# Side-chain swaps in a minibinder against a MoaD/ThiS family protein

Target, a MoaD/ThiS family protein from an Acidilobales archaeon: MHNTPNKSEAESRSPRRKKCGERRTDRVERAGDLRIRLFGSLKVYSGKDELVIKIDGKVKLRDLLANLVKLEPSLSRAIEVDGRVKPGYLVFINDADYMVYQGLDTEVSDDDIITLMPISHGGSPRHV

Starting binder, an 82-residue minibinder: EIEELIKELEEVAKGGGSRALRKLRNKVEKLVEGDEEDQIFVRLQFNSLRILLKNKKKKRDDKSEKSVAKFIRTLVRFLLQQ

Here is the predicted structure of the unmutated complex.
């Protein structure tokens, strides 16, 4: 038995692109659209003020954010490849910061709206 | 004026109650009424703070204290930029 130089990565971190068998009901499986709003410099980097991601049912915020970086690489400025939020950036689920819920383990669905924004608004004083 | 708002924010963090929080939010919302993105930031941050303060009252642990302190520092930085 040897120490893996890991951080227990084997602990269910990977949202494998394994899309298998959960059609357990008569309802037609429909991917929901999860909306993600981008603010500040994130709009500039991505060229968009909103992204729409298809999801199946509920997903953990961590997995959603990791997938976002794959789909929109410019967001790597705010999000690590494993879904962690970098310093200087905020993530809101609907009308509150993700940390008021279950953090990155918070489950989100197409009923939710995610907002990404930098903490700073440019670093210089506004007019006055 | 900004210094006064920061003092009020720190008092709310100590347990000022929901009325004091709402009063403070209204003042800050007026301060940023000319900037749409600042308005959204303020709305989201104050709602998050409201929830965190309720959680802090229910369980007084080190984690909830650190969460509130982090949000207070973020709002203080925002106010100092105004």
């Amino acid at each position: 038995m040897h120490n893996t130089p890991n951080k227990s990565e084997a602990e269910s971190r990977s949202p494998r692109r394994k899309k298998c068998g959960e059609r357990r009901t008569d309802r037609v499986e429909r991917a929901g659209d999860l909306r993600i709003r981008l603010f500040g410099s994130l709009k500039v980097y991505s060229g968009k003020d909103e992204l729409v991601i298809k999801i199946d049912g509920k997903v953990k915020l961590r997995d959603l954010l990791a997938n976002l970086v794959k789909l929109e690489p410019s967001l790597s400025r705010a999000i690590e490849v494993d879904g962690r939020v970098k310093p200087g950036y905020l993530v809101f689920i609907n009308d509150a910061d993700y940390m008021v819920y279950q953090g990155l383990d918070t489950e989100v669905s197409d009923d939710d709206i995610i907002t990404l924004m930098p903490i700073s608004h440019g670093g210089s004083p506004r007019h006055v | 004026e900004i210094e006064e708002l920061i003092k009020e924010l720190e008092e709310v963090a100590k347990g000022g109650g929901s009325r004091a929080l709402r009063k403070l939010r209204n003042k800050v919302e007026k301060l940023v009424e000319g900037d749409e993105e600042d308005q959204i930031f303020v709305r989201l941050q104050f709602n998050s703070l409201r929830i965190l303060l309720k959680n802090k009252k229910k369980k007084r642990d080190d984690k909830s204290e650190k969460s509130v302190a982090k949000f207070i520092r973020t709002l203080v930085r925002f106010l100092l930029q105004q």

The target site centred on strand residues Phe39, Leu90, Phe92 and Met117. Around them lay a loop carrying Asp95 and Asp97, a helical segment with Val100, and a C-terminal loop running from Ile119. The binder faced this surface with helices 3 and 4. All structures and binding outcomes here were computed, not measured.

Each variant was built on the best design so far, called the template, and compared with it. Swaps were carried forward only where stated.

## Helix 3 and the preceding loop

Asp35→Phe replaced a binder loop residue that grazed target Arg126. The variant's predicted affinity was on a par with the starting design's. The new ring lay against Arg126, but this contact near the target's chain end apparently added little.

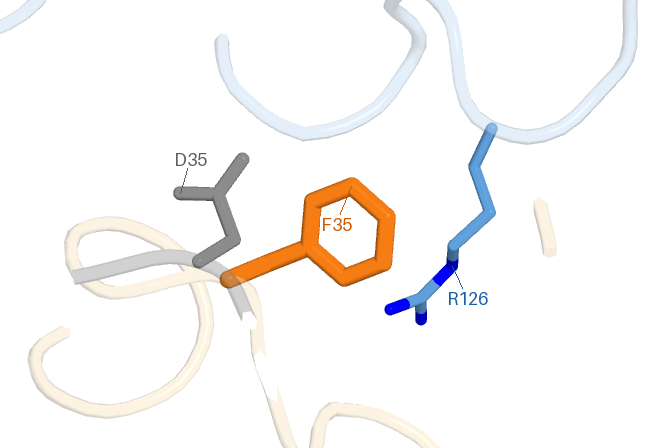
Asp35→Phe beside target Arg126, with the old side chain in gray, the new one in orange and the target in blue. Here and below, any dashes link polar atoms that lie close in one sampled model; the description keeps to bonds found in a majority of the models.

Gln45→Asn shortened a helix 3 side chain in light contact with target Leu90 and Phe92. The binder carrying it was predicted to outperform the template, and took its place. Asn45 touched the same residues and target Met117 only lightly, so the benefit may have been indirect. Binder Leu44 now reached target Thr115, binder Lys70 formed a salt bridge with target Asp97, and binder Phe71 replaced Phe41 against target Leu90. Binder Glu37 lost its hydrogen bond to the target's Gly40 backbone.

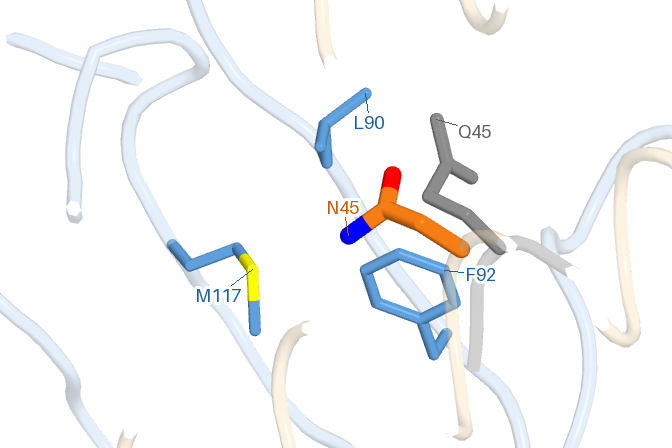
Gln45→Asn with target Leu90, Phe92 and Met117.

Leu44→Ile altered the helix 3 residue seated against target Phe92, Asp95 and Thr115. Judged against the template, the variant's modelled hold was far looser. Ile44 met target Ala96 instead of Thr115, and the binder shifted, losing the salt bridges from its Glu37 and Lys70 to target Lys43 and Asp97, respectively. Isoleucine branches closer to the backbone than leucine and probably could not occupy the same seat.

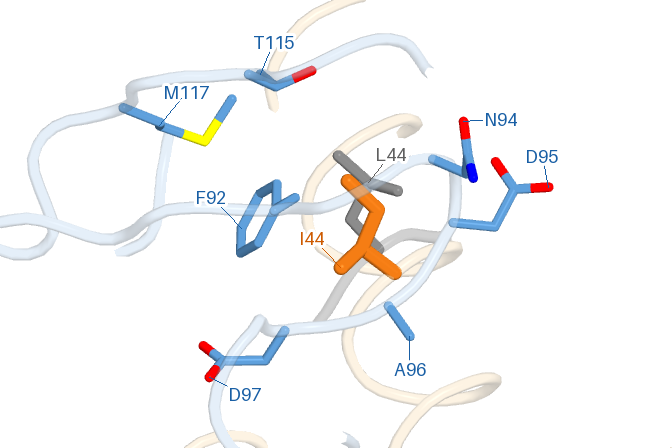
Leu44→Ile with target Phe92, Asp95, Ala96, Thr115 and neighbours.

## The rim of the interface

Leu52→Val trimmed a helix 3 residue resting on target Val100. The swap was roughly neutral for predicted affinity. Val52 scarcely reached Val100, and binder Phe71 left target Leu90 and Phe92, suggesting that these contacts were not critical.

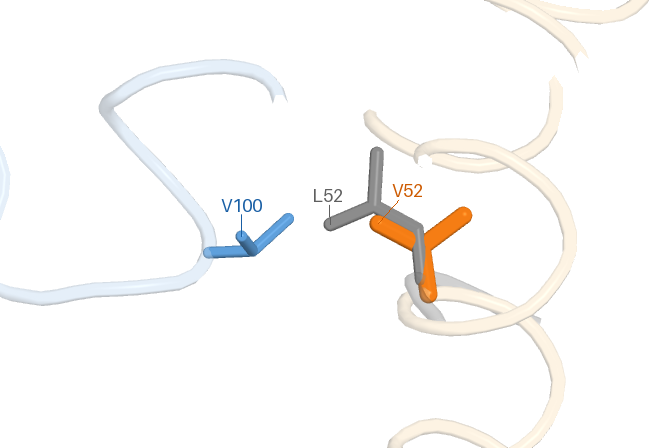
Leu52→Val with target Val100.

Gln81→His changed a helix 4 residue lying against target Gly122. Computed affinity stayed about level. The histidine only brushed target Gly122 and Gly123, which have no side chains and probably offered the ring little surface.

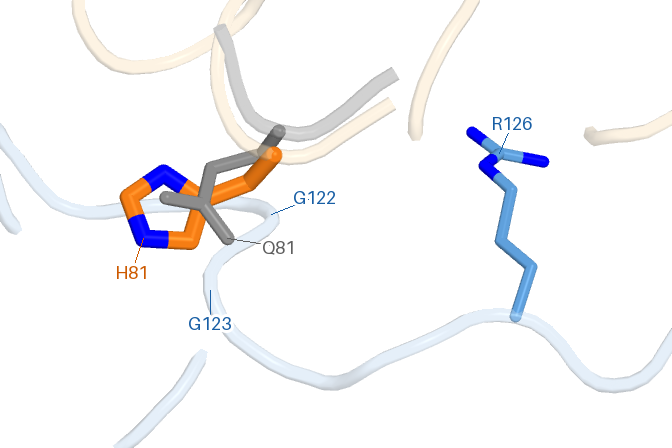
Gln81→His with target Gly122, Gly123 and Arg126.

Arg43→Lys kept the positive charge of a helix 3 residue in marginal contact with target Asp95. This binder matched the template in predicted binding. Lys43 formed a salt bridge with Asp95, and binder Arg77 met target Ile119. The cost of stripping water from the paired charges may have offset their attraction.

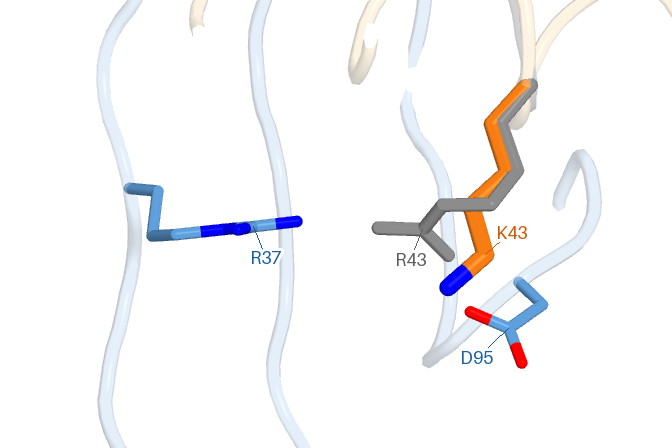
Arg43→Lys with target Arg37 and Asp95.

## Around target Leu90

Asn45→Leu was paired with Gln82→Gly. Binder Asn45 had skimmed target Leu90, Phe92 and Met117, and the terminal Gln82 had grazed target Arg126. The variant's predicted hold was looser than the template's. Leu45 made only light contact with Leu90 and Phe92, Gly82 had no lasting partner, and binder Lys70 lost its bridge to target Asp97. A more hydrophobic residue 45 thus brought no closer packing, though either swap could have caused the loss.

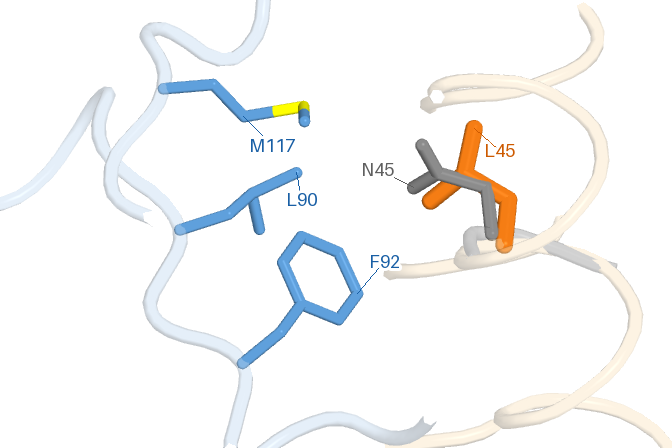
Asn45→Leu with target Leu90, Phe92 and Met117.

Thr74→Ile replaced a helix 4 residue that leaned on target Ile119. The swap enhanced predicted affinity and joined Asn45 in the template. Ile74 spanned target Leu90 and Ile119, and exchanging a hydroxyl for more hydrocarbon probably suited this nonpolar pair. The gain came even though binder Lys70 parted from target Asp97, and binder Phe71 from target Leu90 and Phe92.

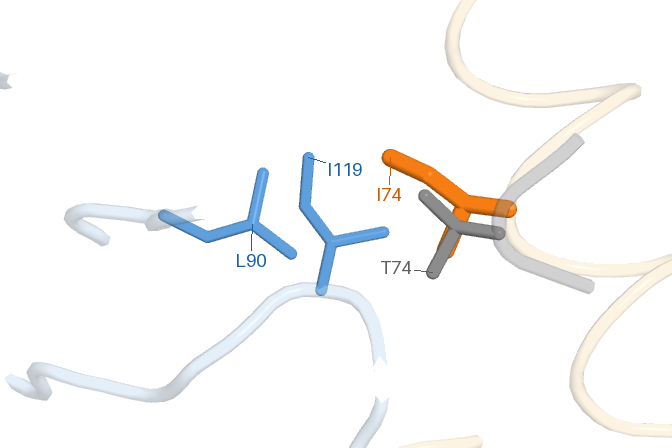
Thr74→Ile with target Leu90 and Ile119.

## Helix 3 from target Phe39 to Val100

Ile40→Val and Ile51→Lys changed helix 3 residues packed against target Phe39 and Val100, respectively. The variant gave a gain in predicted affinity, and both swaps entered the template. Val40 stayed on Phe39, while Lys51 kept the Val100 contact and added a salt bridge to target Asp95. Binder Asn55 gained a hydrogen bond to the Val100 backbone, and binder Phe71 returned to target Leu90. Lysine's hydrocarbon stem and charged tip plausibly suited this mixed surface, but neither swap was tested alone.

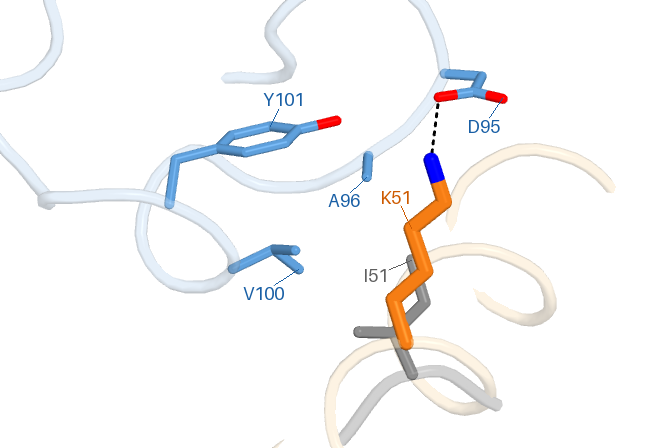
Ile51→Lys with target Asp95, Ala96, Val100 and Tyr101.

Asn55→Leu removed the helix 3 amide that bonded to the backbone of target Val100. The resulting binder was predicted to bind about as well as the template. Leu55 rested against Val100, perhaps trading a polar contact for a nonpolar one of similar worth.

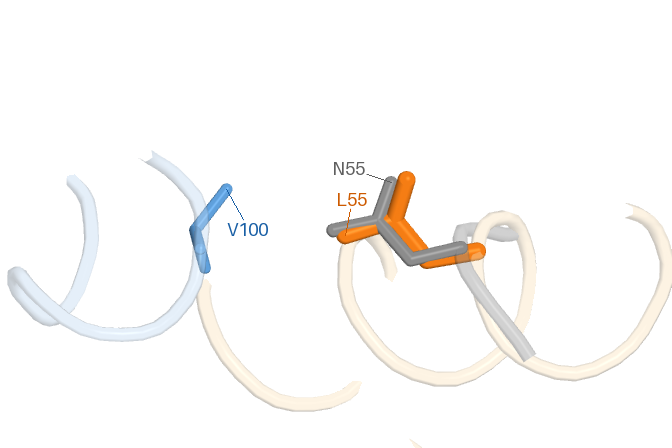
Asn55→Leu with target Val100.

## The target's C-terminal loop

Asp38→Ala removed a helix 3 carboxylate that, in this template, only just reached target His121. The modelled hold was neither firmer nor looser. The Ala38 backbone hydrogen-bonded to His121, and binder Phe41 met target Ile119. The acidic side chain appeared dispensable.

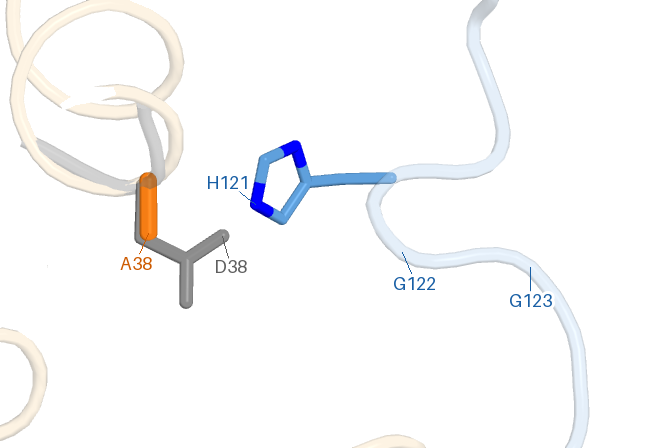
Asp38→Ala with target His121, Gly122 and Gly123.

Asp38→His changed the same neighbour of target His121, together with Phe78→Thr in helix 4, where the ring had no consistent target contact. The pair reduced predicted affinity. Both new residues lay against target Gly122, while binder Phe41 and Asn45 settled onto target Ile119 and Phe92, respectively. These added contacts did not explain the loss, which could not be assigned to either swap.

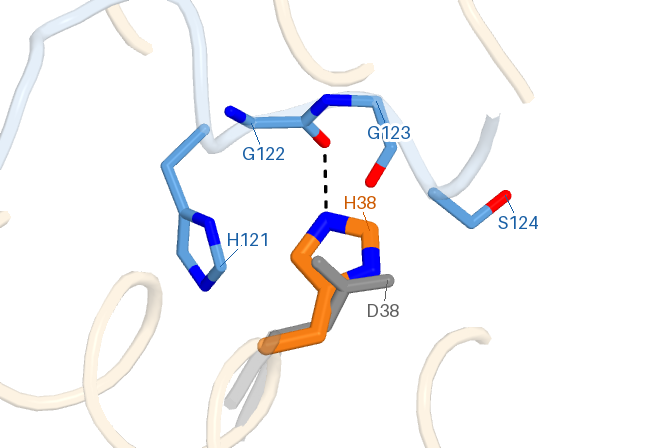
Asp38→His with target His121, Gly122, Gly123 and Ser124.

Asp38→Asn, again beside target His121, came with Arg77→Lys at a helix 4 position lacking a stable target partner. Predicted affinity was essentially unchanged. Asn38 rested on target Gly122, and Lys77 remained unengaged. As with alanine, the charge at binder position 38 seemed to matter little.

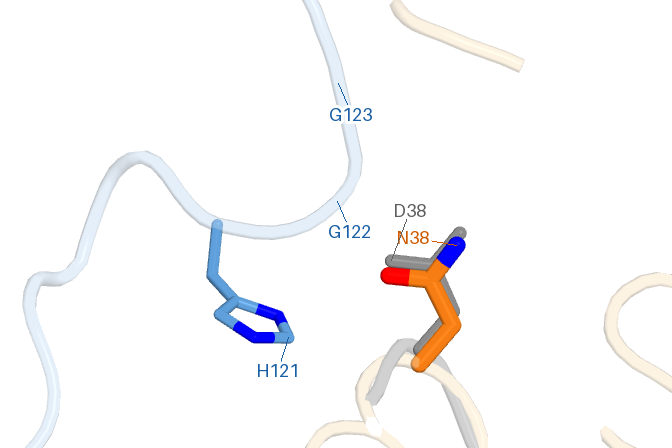
Asp38→Asn with target His121, Gly122 and Gly123.

## The central hydrophobic surface

Leu44→Lys was combined with Ile74→Val. Binder Leu44 had contacted target Phe92, Asp95 and Thr115, and binder Ile74 had covered target Leu90 and Ile119. This variant underperformed the template in predicted binding. Lys44 still met Phe92 and Thr115, and added a salt bridge to Asp95 and a hydrogen bond to the target's Asn94 backbone. Val74 retained the isoleucine's partners. Partly burying a charge beside Phe92, thinning the packing at position 74, or both may have outweighed the new polar bonds.

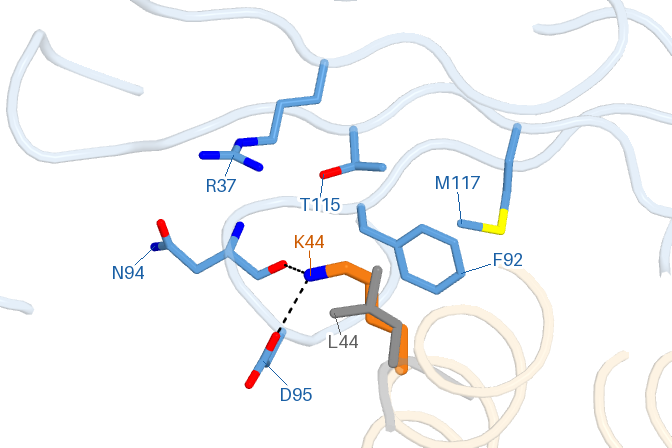
Leu44→Lys with target Phe92, Asn94, Asp95, Thr115 and neighbours.

## The loops flanking the site

Gln81→Ser shortened a helix 4 residue that no longer made persistent contact with the target. The variant's expected hold was much the same as the template's. Ser81 merely brushed target Gly122, consistent with a peripheral role for this position.

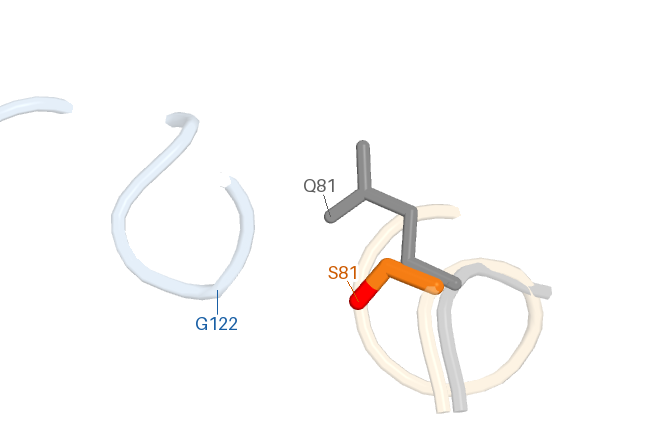
Gln81→Ser with target Gly122.

Phe71→Met replaced a helix 4 ring lying against target Leu90 and Asp97. The swap had little effect on computed affinity. Met71 kept only the Asp97 contact, but binder Asn45 packed against target Phe92, and binder Leu52 and Ser67 reached target Met99, possibly compensating.

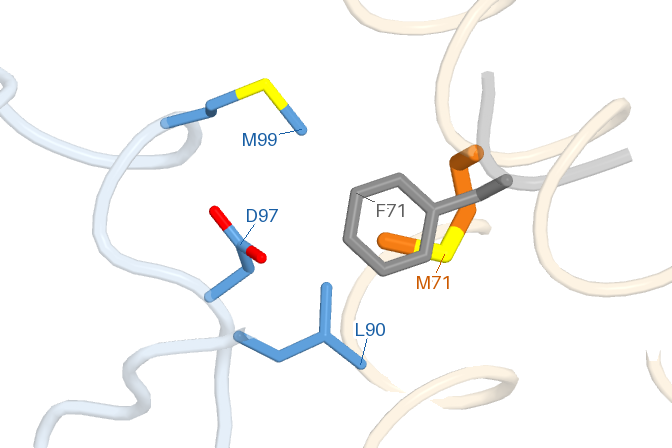
Phe71→Met with target Leu90, Asp97 and Met99.

Asn47→Gln lengthened a helix 3 amide that hydrogen-bonded to both the backbone and side chain of target Asp95. The result was parity in predicted affinity. Gln47 lost the backbone bond but kept the side-chain bond and packed against Asp95, which apparently sufficed.

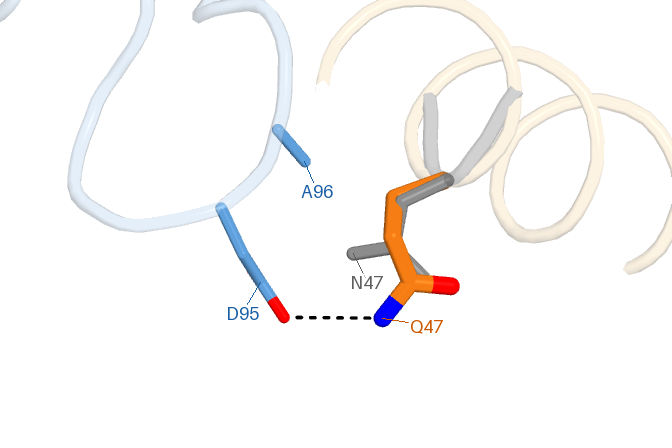
Asn47→Gln with target Asp95 and Ala96.

## The whole interface

The best design carried Gln45→Asn, Thr74→Ile, Ile40→Val and Ile51→Lys. It was predicted to bind far better than the starting design, and its interface was modelled with confidence.

Final binder: EIEELIKELEEVAKGGGSRALRKLRNKVEKLVEGDEEDQVFVRLNFNSLRKLLKNKKKKRDDKSEKSVAKFIRILVRFLLQQ

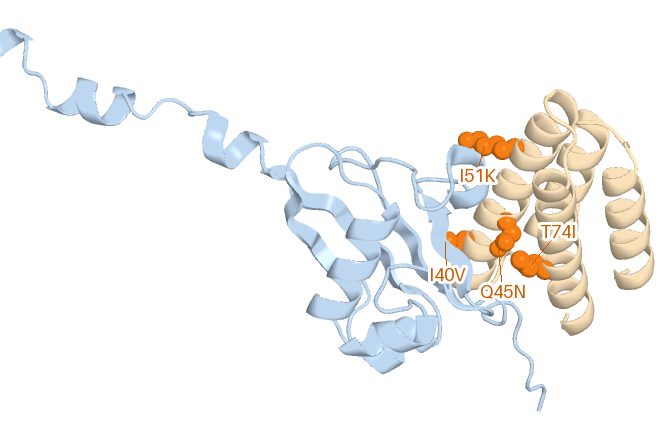
The final complex, with the target in pale blue, the binder in pale orange and side chains that differ from the start as orange spheres.

The predictions favored a binder with a closely fitted nonpolar centre. Leucine at position 44 sat on target Phe92 and Thr115, and isoleucine at 74 spanned target Leu90 and Ile119. Nearby, binder Val40 covered target Phe39, and binder Phe41, which was never varied, covered target Met117 and His121. At position 45, the shorter asparagine was preferred to glutamine.

Around this centre, the favored design answered the target's polar groups. It placed an amide at 47 on target Asp95, and a lysine at 51 that reached both Asp95 and Val100. Binder Glu37 paired with target Lys43, and binder Ser48 bonded to the backbone of target Asp97, though neither was varied. Binder positions 35, 43, 52, 55, 71 and 81 tolerated the swaps tried without benefit, as did position 38 with alanine or asparagine.

The predictions argued most strongly against β-branched isoleucine at position 44. They also disfavored Lys44 with Val74, Leu45 with Gly82, and His38 with Thr78, each tested only as a pair. An added salt bridge or peripheral contact did not reliably improve predicted binding, and the fit of the central side chains appeared to matter more.